# Side-chain swaps in a nanobody against a freshwater metagenome protein

Target, an unannotated protein from a freshwater metagenome, possibly a single domain of it: MAPVQVRGIPVAEAFEPYLLDLVKKFKKAGIRADIDTSDDRMQKKIRNAQLEKIPYMMIVGEDDQKAGTVSFRYRNGDQKNGINVDQAIEEILLAIKNRTQI

Starting nanobody: EVQLVESGGGLVQPGGSLRLSCAASGSISGDGYMAWYRQAPGKGRELVAGIFDGNFTAYADSVKGRFTISRDNAKNTLYLQMNSLRPEDTAVYYCAFDEFDTRKGRFDTYWGQGTLVTVSS

Structure prediction before any mutation:
Amino acid sequence: MAPVQVRGIPVAEAFEPYLLDLVKKFKKAGIRADIDTSDDRMQKKIRNAQLEKIPYMMIVGEDDQKAGTVSFRYRNGDQKNGINVDQAIEEILLAIKNRTQI
Amino acid sequence: EVQLVESGGGLVQPGGSLRLSCAASGSISGDGYMAWYRQAPGKGRELVAGIFDGNFTAYADSVKGRFTISRDNAKNTLYLQMNSLRPEDTAVYYCAFDEFDTRKGRFDTYWGQGTLVTVSS
């Protein structure tokens, strides 16, 4: 069972502040979230999240930052991109409520 | 654009072996992440094995020690050697290639059409 539900993965240093703010918002909403701020390459951060079986990898790029949106990669290889932040929180909370395991 | 074509699936008895291949066409980055996923009837798709740079692999617990992922960069081909097959390994196996687009903040993921593996006595 994975204690962290949402892992922020900064693909460049420039996106860390935005991701940190998102993690705080997710935590305030009751979601177990963190961020990988290590100096590792992005591909290693992704691999580590997969090994920890993190259900939601939270990722942002320039377009997300400009639009105030967020993107997710799931364990099954699916992704949802450019999601409104409040909507994403609502959907994840509903998914947690509807199943007790991830 | 990248196209992926899986092959090597088939019907095999428990304890048997199969080798899956995934031929990639188009421009493939050596930094890209390649993986095998599978989807059994009535179940969600799950990661089986992943590899990048030839040095970093990940395996699902259920296949560890039985399956080996490898990549031949000269041939742009991903392999999955499946040994000691069990009925629960029955699934459609998909090859995937991930490139990350930093500007968009998302993966450009390419999927093959899948190859069926049936393990049955």

Numbering runs sequentially along each chain, not by an antibody scheme. All structures are models, and every verdict on binding comes from a calculated score for the interface, not a measurement.

The site includes a target helix bearing Lys44 and Arg47, the preceding loop residue Arg41, a hydrophobic patch (Val11, Met42, Ile46, Ile59) and strands carrying Arg73 and Gln79. The binder's CDR1 and CDR2 face the helix, while CDR3 lies across the patch and strands. Swaps are always in the binder, and each design is compared with the running best, initially the starting nanobody.

## Design 1

The swaps are arginine 103 to histidine, glycine 105 to aspartate and phenylalanine 107 to aspartate. Arg103 pairs backbones with target Glu62 and Asp63, and Gly105 grazes target Ile59. Phe107 rests on target Ile46, Ile59 and Arg73.

The design comes out far behind in the prediction, with no reliable binding mode. Replacing a ring with a charge at the hydrophobic patch is a plausible cause, though no swap is isolated.

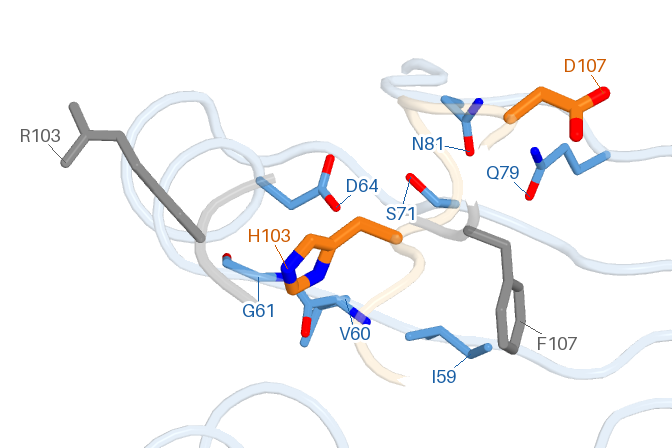
Phenylalanine 107 to aspartate and arginine 103 to histidine, overlaid on the starting pose near target Ile59, Gly61 and Gln79, with old side chains gray, new ones orange and target residues blue. These views use one predicted model apiece and draw its polar contacts as dashes; the text follows the consensus of the predictions, so the two can differ.

## Design 2

Threonine 102 to isoleucine alters a residue that only brushes target Val11 and Phe15. The swap is predicted to be neutral and is not kept. Ile102 settles against both, but this extra hydrophobic contact apparently adds little.

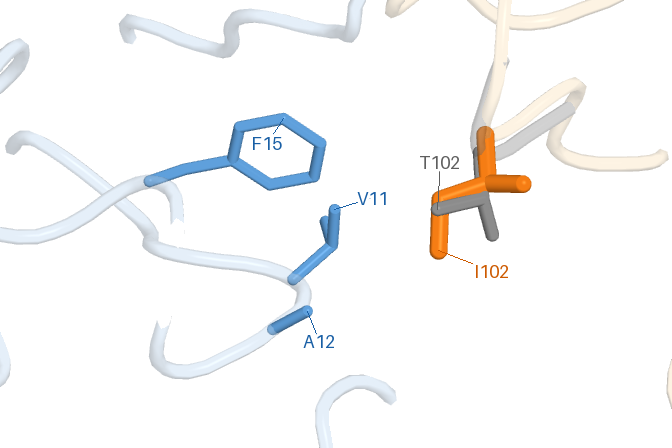
Threonine 102 to isoleucine, beside target Val11, Ala12 and Phe15.

## Design 3

Phenylalanine 100 to tryptophan enlarges a ring lying against target Val11, Met42 and Ile59. The calculation rates the two about equally, so Phe100 stays. Trp100 keeps Val11 and Met42 but leaves Ile59, suggesting room for a larger ring without a reward.

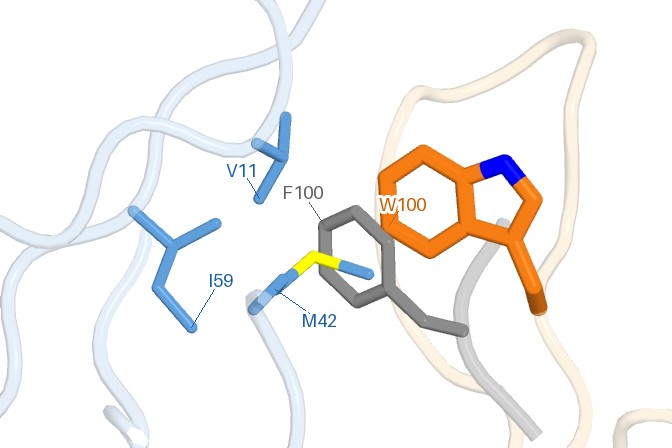
Phenylalanine 100 to tryptophan, with target Val11, Met42 and Ile59.

## Design 4

Threonine 109 to glutamate changes a residue in marginal contact with target Arg73 and Gln79. It scores below the running best, even though Glu109 forms a salt bridge with Arg73. The binder's Asp98 already pairs with that arginine, so another acid may not repay the cost of shedding water.

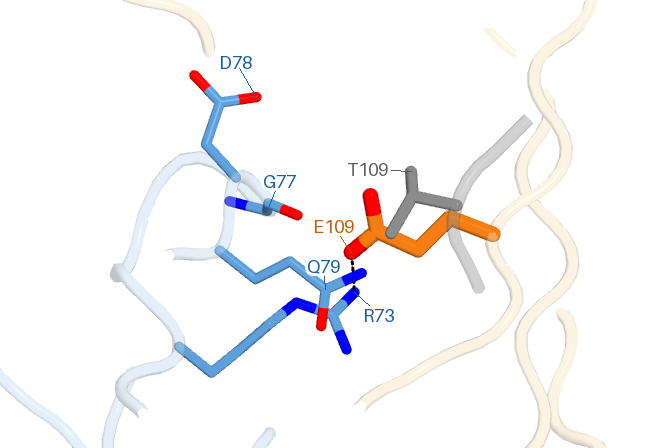
Threonine 109 to glutamate, near target Arg73, Asp78 and Gln79.

## Design 5

This design combines phenylalanine 52 to aspartate with lysine 104 to glutamine. Phe52 leans on target Gln43 and Arg47, while Lys104 skims target Gly61, Asp63 and Asp64.

The pair is computed to be favorable and becomes the running best. Asp52 makes a salt bridge with target Arg41, and binder Tyr37 and Asp98 now engage target Arg47. Gln104 remains peripheral. An acid suited to this basic surface is the likelier explanation, although the swaps are not separated.

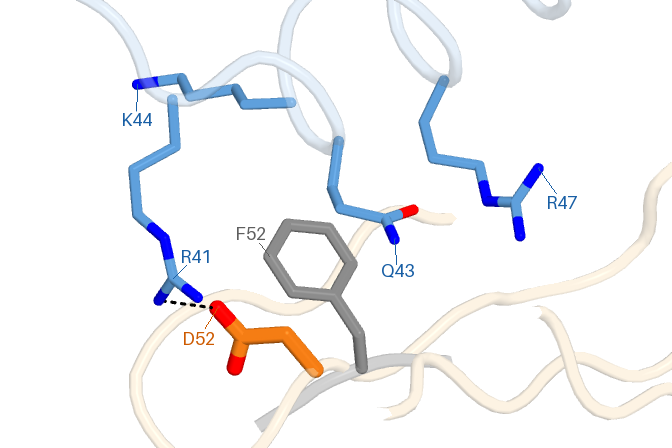
Phenylalanine 52 to aspartate, among target Arg41, Gln43, Lys44 and Arg47.

## Design 6

Alanine 35 to arginine accompanies arginine 103 to proline. Ala35 just reaches target Arg47, and Arg103 has a backbone hydrogen bond with target Glu62.

The calculation strongly disfavors this design. Arg35 brings positive charge close to target Arg73, and Pro103, which has no amide hydrogen, loses the backbone bond. Either could account for the drop.

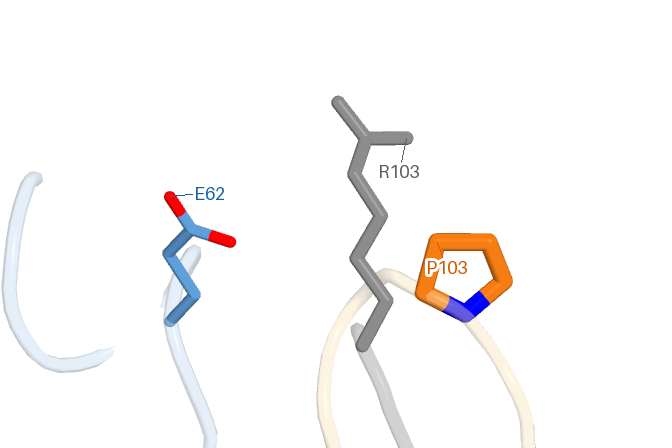
Arginine 103 to proline, next to target Glu62.

## Design 7

Phenylalanine 56 to tyrosine adds a hydroxyl to a ring resting on target Lys44 and Arg47. The prediction is essentially unchanged, and the swap is dropped. Tyr56 keeps only a faint contact with Arg47, so the ring's packing here probably contributes little.

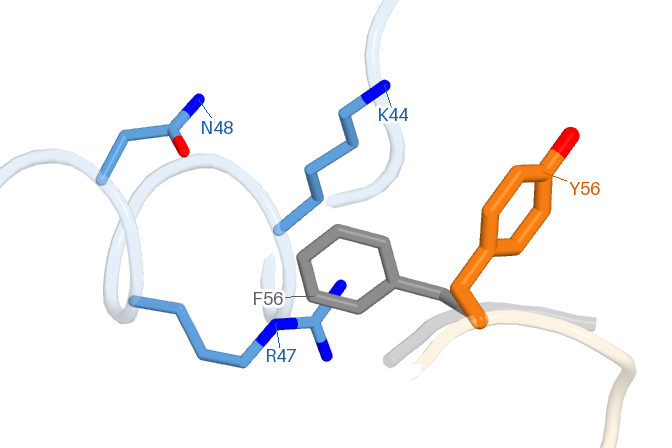
Phenylalanine 56 to tyrosine, with target Lys44, Arg47 and Asn48.

## Design 8

The swaps are aspartate 53 to tyrosine, alanine 58 to glutamate and phenylalanine 107 to leucine. Asp53 pairs with target Arg41, and Ala58 grazes target Arg47 and Leu51. Phe107 spans target Met42, Ile46, Ile59, Arg73 and Gln79.

Together they score far below the running best. Tyr53 finds no lasting partner, and Glu58 presses against Arg47 and Leu51 without a salt bridge. Leu107 retains only Arg73 and Gln79, and its retreat from the hydrophobic patch may be the main cost.

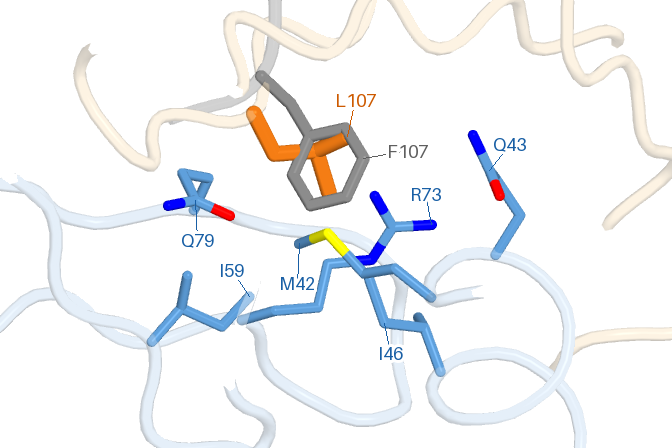
Phenylalanine 107 to leucine, with target Met42, Ile46, Ile59, Arg73 and Gln79.

## Design 9

Aspartate 53 to phenylalanine is paired with glycine 105 to asparagine. Asp53 has its salt bridge to target Arg41, and Gly105 lightly touches target Ile59 through Gly61.

The design comes out level in the prediction and is set aside. Phe53 lies against Arg41, and Asn105 against target Val11 and Gly61. The salt bridge seems dispensable, unless the new contacts offset its loss.

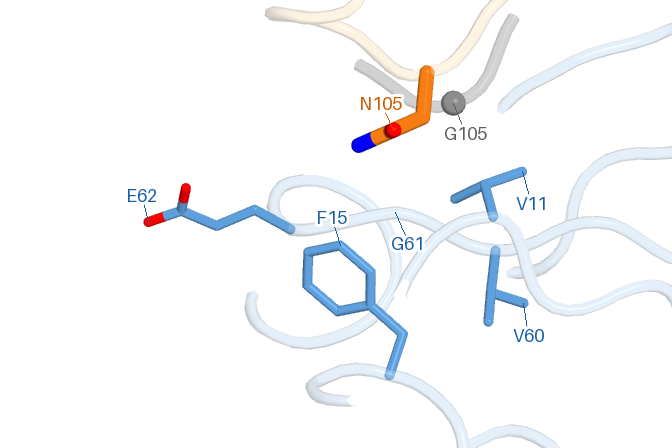
Glycine 105 to asparagine, near target Val11, Val60 and Gly61.

## Design 10

Here the swaps are tyrosine 33 to glutamate, alanine 58 to glycine and threonine 102 to proline. Tyr33 contacts target Gln43 and hydrogen-bonds to target Arg47. Ala58 skims target Arg47 and Leu51, and Thr102 skims target Val11.

The combination comes out ahead in the prediction, and all three carry forward. Glu33 forms a salt bridge with Arg47, as binder Asp52 now does too. Gly58 and Pro102 make only slight contact. Charge pairing probably helps, though the glycine and proline could also act through backbone shape.

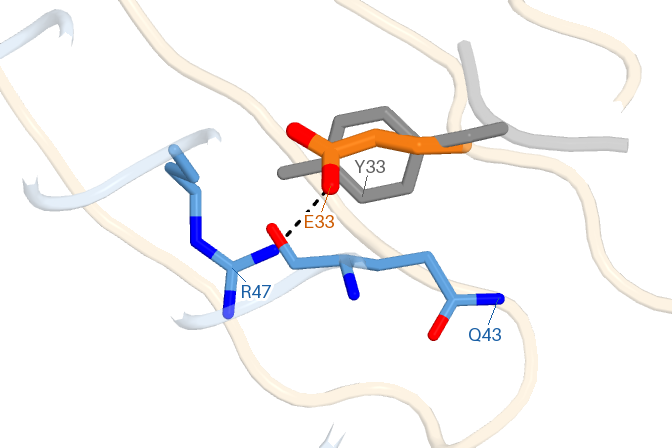
Tyrosine 33 to glutamate, facing target Gln43 and Arg47.

## Design 11

Glycine 105 to alanine adds a methyl where the binder brushes target Val11 and Ile59 through Gly61. The computed effect is negligible, so glycine stays. Ala105 nestles against target Ile59 and Val60 and makes a backbone hydrogen bond to target Asn81. These contacts do not explain the flat result.

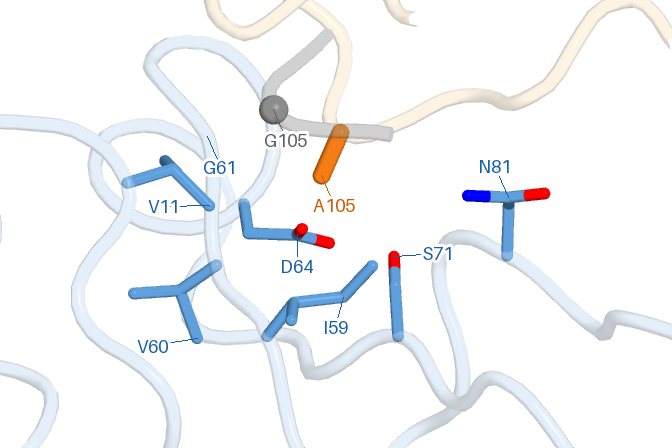
Glycine 105 to alanine, with target Ile59, Val60 and Asn81.

## Design 12

The swaps are phenylalanine 100 to tyrosine, arginine 103 to tryptophan and glycine 105 to serine. Phe100 sits on target Val11 and Met42, Arg103 bonds to the backbone of target Glu62, and Gly105 grazes target Gly61 and its neighbors.

This set is predicted to be deleterious. Tyr100 keeps the ring's contacts and Ser105 meets Gly61, but Trp103 gives up the backbone bond. That loss is the most visible suspect.

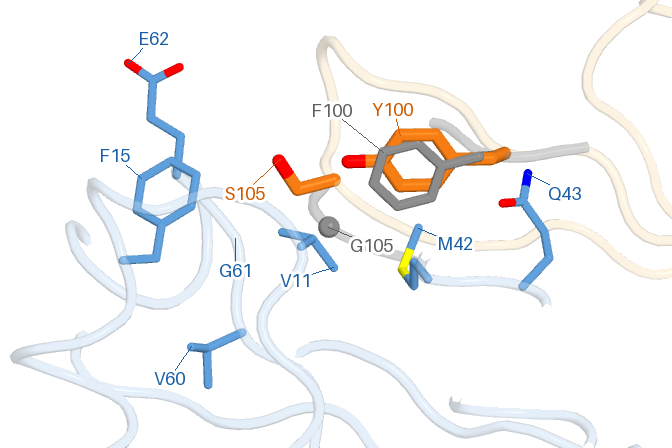
Glycine 105 to serine and phenylalanine 100 to tyrosine, near target Val11, Met42 and Gly61.

## Design 13

Phenylalanine 56 to aspartate replaces a ring that now lies against target Arg41. The swap is favored by the calculation and joins the running best.

Asp56 forms salt bridges with target Lys44 and Arg47, plus a backbone hydrogen bond to Arg47. Binder Asp31 also pairs with target Arg41. Since tyrosine was neutral here in design 7, the predicted gain likely comes from negative charge meeting the basic helix.

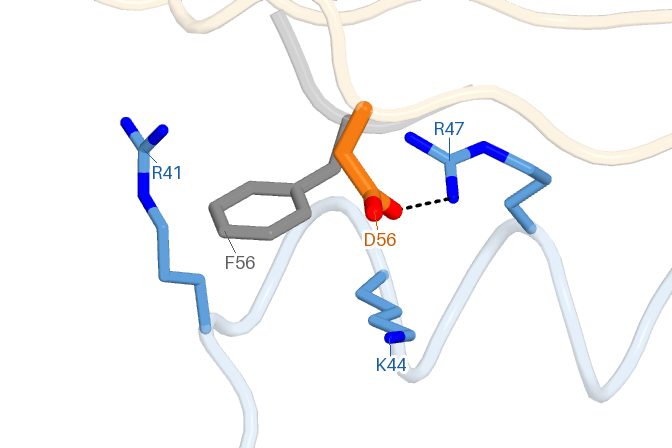
Phenylalanine 56 to aspartate, among target Arg41, Lys44 and Arg47.

## Design 14

Glycine 105 to alanine is tried on the updated binder, where Gly105 lightly touches target Ile59, Gly61, Ser71 and Asn81. It scores alongside the running best and is not kept. Ala105 meets target Val60 and again bonds to Asn81, so a methyl appears tolerated but unnecessary.

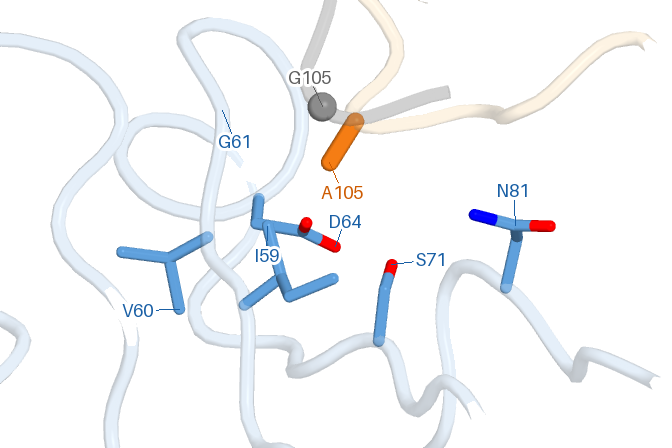
Glycine 105 to alanine, beside target Val60, Ser71 and Asn81.

## Design 15

The swaps are glutamate 33 to alanine, glycine 58 to alanine and glutamine 104 to glycine. Glu33 pairs with target Arg47. Gly58 skims target Arg47 and Leu51, and Gln104 skims target Gly61 and Asp63.

The result is computed to be strongly unfavorable. Ala33 touches target Gln43 but cannot form the salt bridge, Ala58 moves against Arg47, and Gly104 stays peripheral. Binder Asp56 loses its backbone bond to Arg47, and binder Asp31 its bridge to target Arg41. A disrupted charge network is the probable cause.

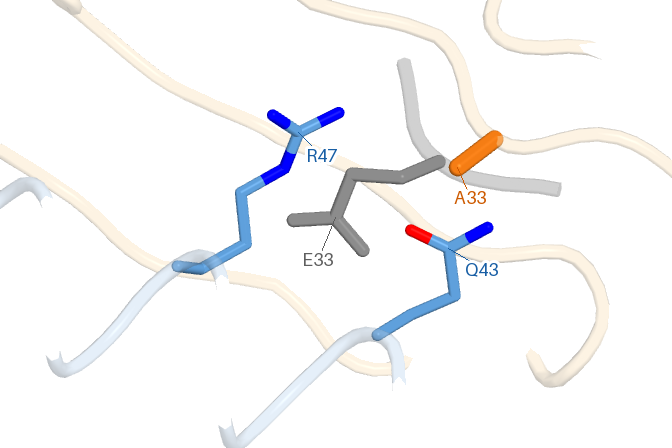
Glutamate 33 to alanine, with target Gln43 and Arg47.

## Design 16

This design makes glycine 30 to serine, aspartate 56 to phenylalanine and proline 102 to serine. Gly30 has no lasting target contact, Asp56 bridges target Lys44 and Arg47, and Pro102 brushes target Val11 and Phe15.

It falls behind in the prediction. Both serines leave the contacts at their positions as they were, while Phe56 hardly reaches Arg47. The lost salt bridges are the likely reason, consistent with design 13.

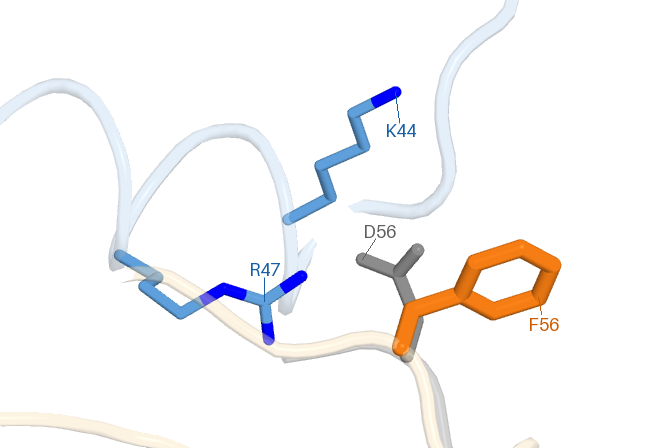
Aspartate 56 to phenylalanine, near target Lys44 and Arg47.

## Design 17

The swaps are glycine 58 to tyrosine, proline 102 to leucine and arginine 106 to methionine. Gly58 grazes target Arg47 and Leu51, Pro102 grazes target Val11 and Phe15, and Arg106 lies along target Asn81.

The design scores far below the running best. Tyr58 and Leu102 contact those same partners more closely, Leu102 adds a backbone bond with target Glu62, and Met106 keeps Asn81. However, binder Asp31 loses its bridge to target Arg41, and binder Asp56 stops packing against target Lys44. Bulk at position 58 may unsettle the neighboring acids.

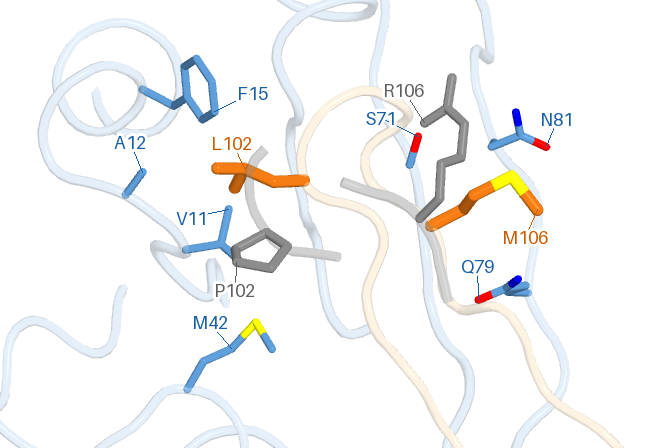
Proline 102 to leucine and arginine 106 to methionine, with target Val11, Phe15 and Asn81.

## Design 18

Tyrosine 59 to aspartate changes a residue at the edge of target Leu51. The swap is predicted to make no real difference and is dropped. Asp59 is just as marginal, and presumably gains nothing because it has no basic partner.

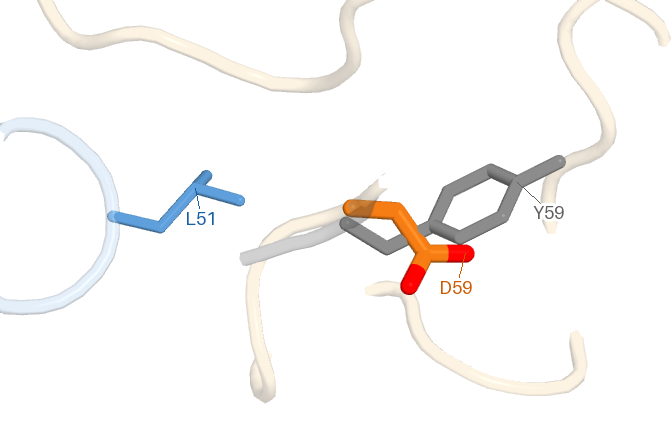
Tyrosine 59 to aspartate, beside target Leu51.

## Design 19

Glycine 50 to aspartate comes with phenylalanine 100 to isoleucine. Gly50 just reaches target Arg47, and Phe100 rests on target Met42.

The pair is heavily disfavored by the calculation. Asp50 bridges to Arg47 and Ile100 contacts target Met42 and Gln43, but binder Asp31 and Asp53 both lose target Arg41. Crowding of acids around Arg47, loss of the ring, or both may be responsible.

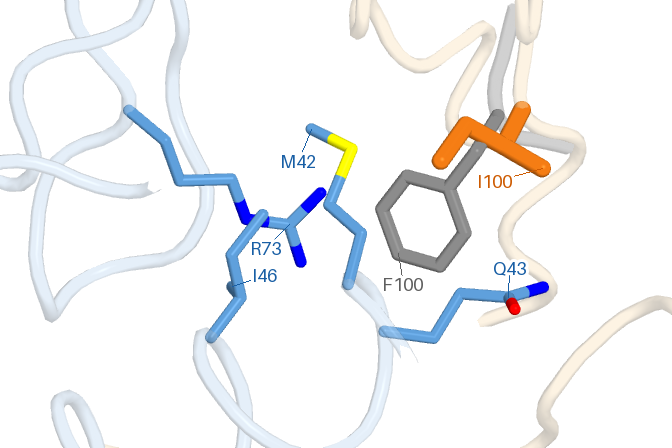
Phenylalanine 100 to isoleucine, with target Met42, Gln43 and Ile46.

## What the predictions favor

Design 13 is the overall best, with a confidently modelled interface and predicted binding far ahead of the start. It carries Glu33, Asp52, Asp56, Gly58, Pro102 and Gln104.

Final sequence: EVQLVESGGGLVQPGGSLRLSCAASGSISGDGEMAWYRQAPGKGRELVAGIDDGNDTGYADSVKGRFTISRDNAKNTLYLQMNSLRPEDTAVYYCAFDEFDPRQGRFDTYWGQGTLVTVSS

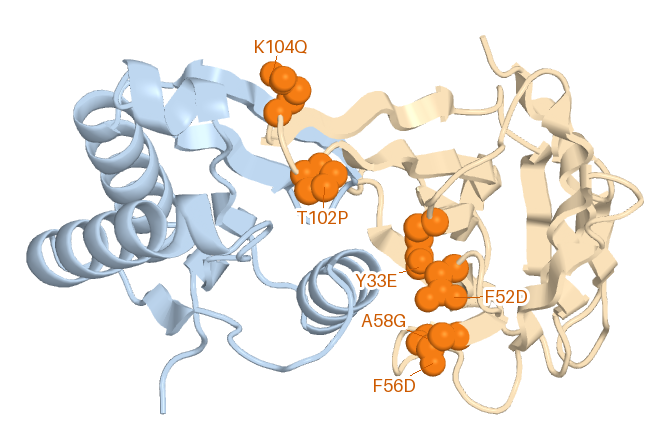
The final complex, with the target pale blue, the binder pale orange and side chains that differ from the start as orange spheres.

Above all, the predictions favor acids facing target Arg41, Lys44 and Arg47. Binder positions 33, 52 and 56 each trade an aromatic ring for a carboxylate, although only Asp56 is shown to help by itself. Binder Asp31 and Asp53 complete this network, and a small residue at 58 seems to leave it room.

In CDR3, they favor keeping Phe107 against target Ile46 and Ile59, an aromatic ring at 100 against target Met42, and Arg103 with its backbone bond to target Glu62. The evidence for these comes mostly from combined swaps. Binder Asp98 pairs with target Arg73, while framework Tyr37, Arg45, Leu47 and Trp111 add contacts that no design tests.

Extra packing at 102 or 105 brings no predicted gain, nor does an unpartnered acid at 59. The calculations argue against a second acid for target Arg73 at 109 and, less directly, against aspartate at 50, arginine at 35, bulk at 58 and smaller or charged residues at 107.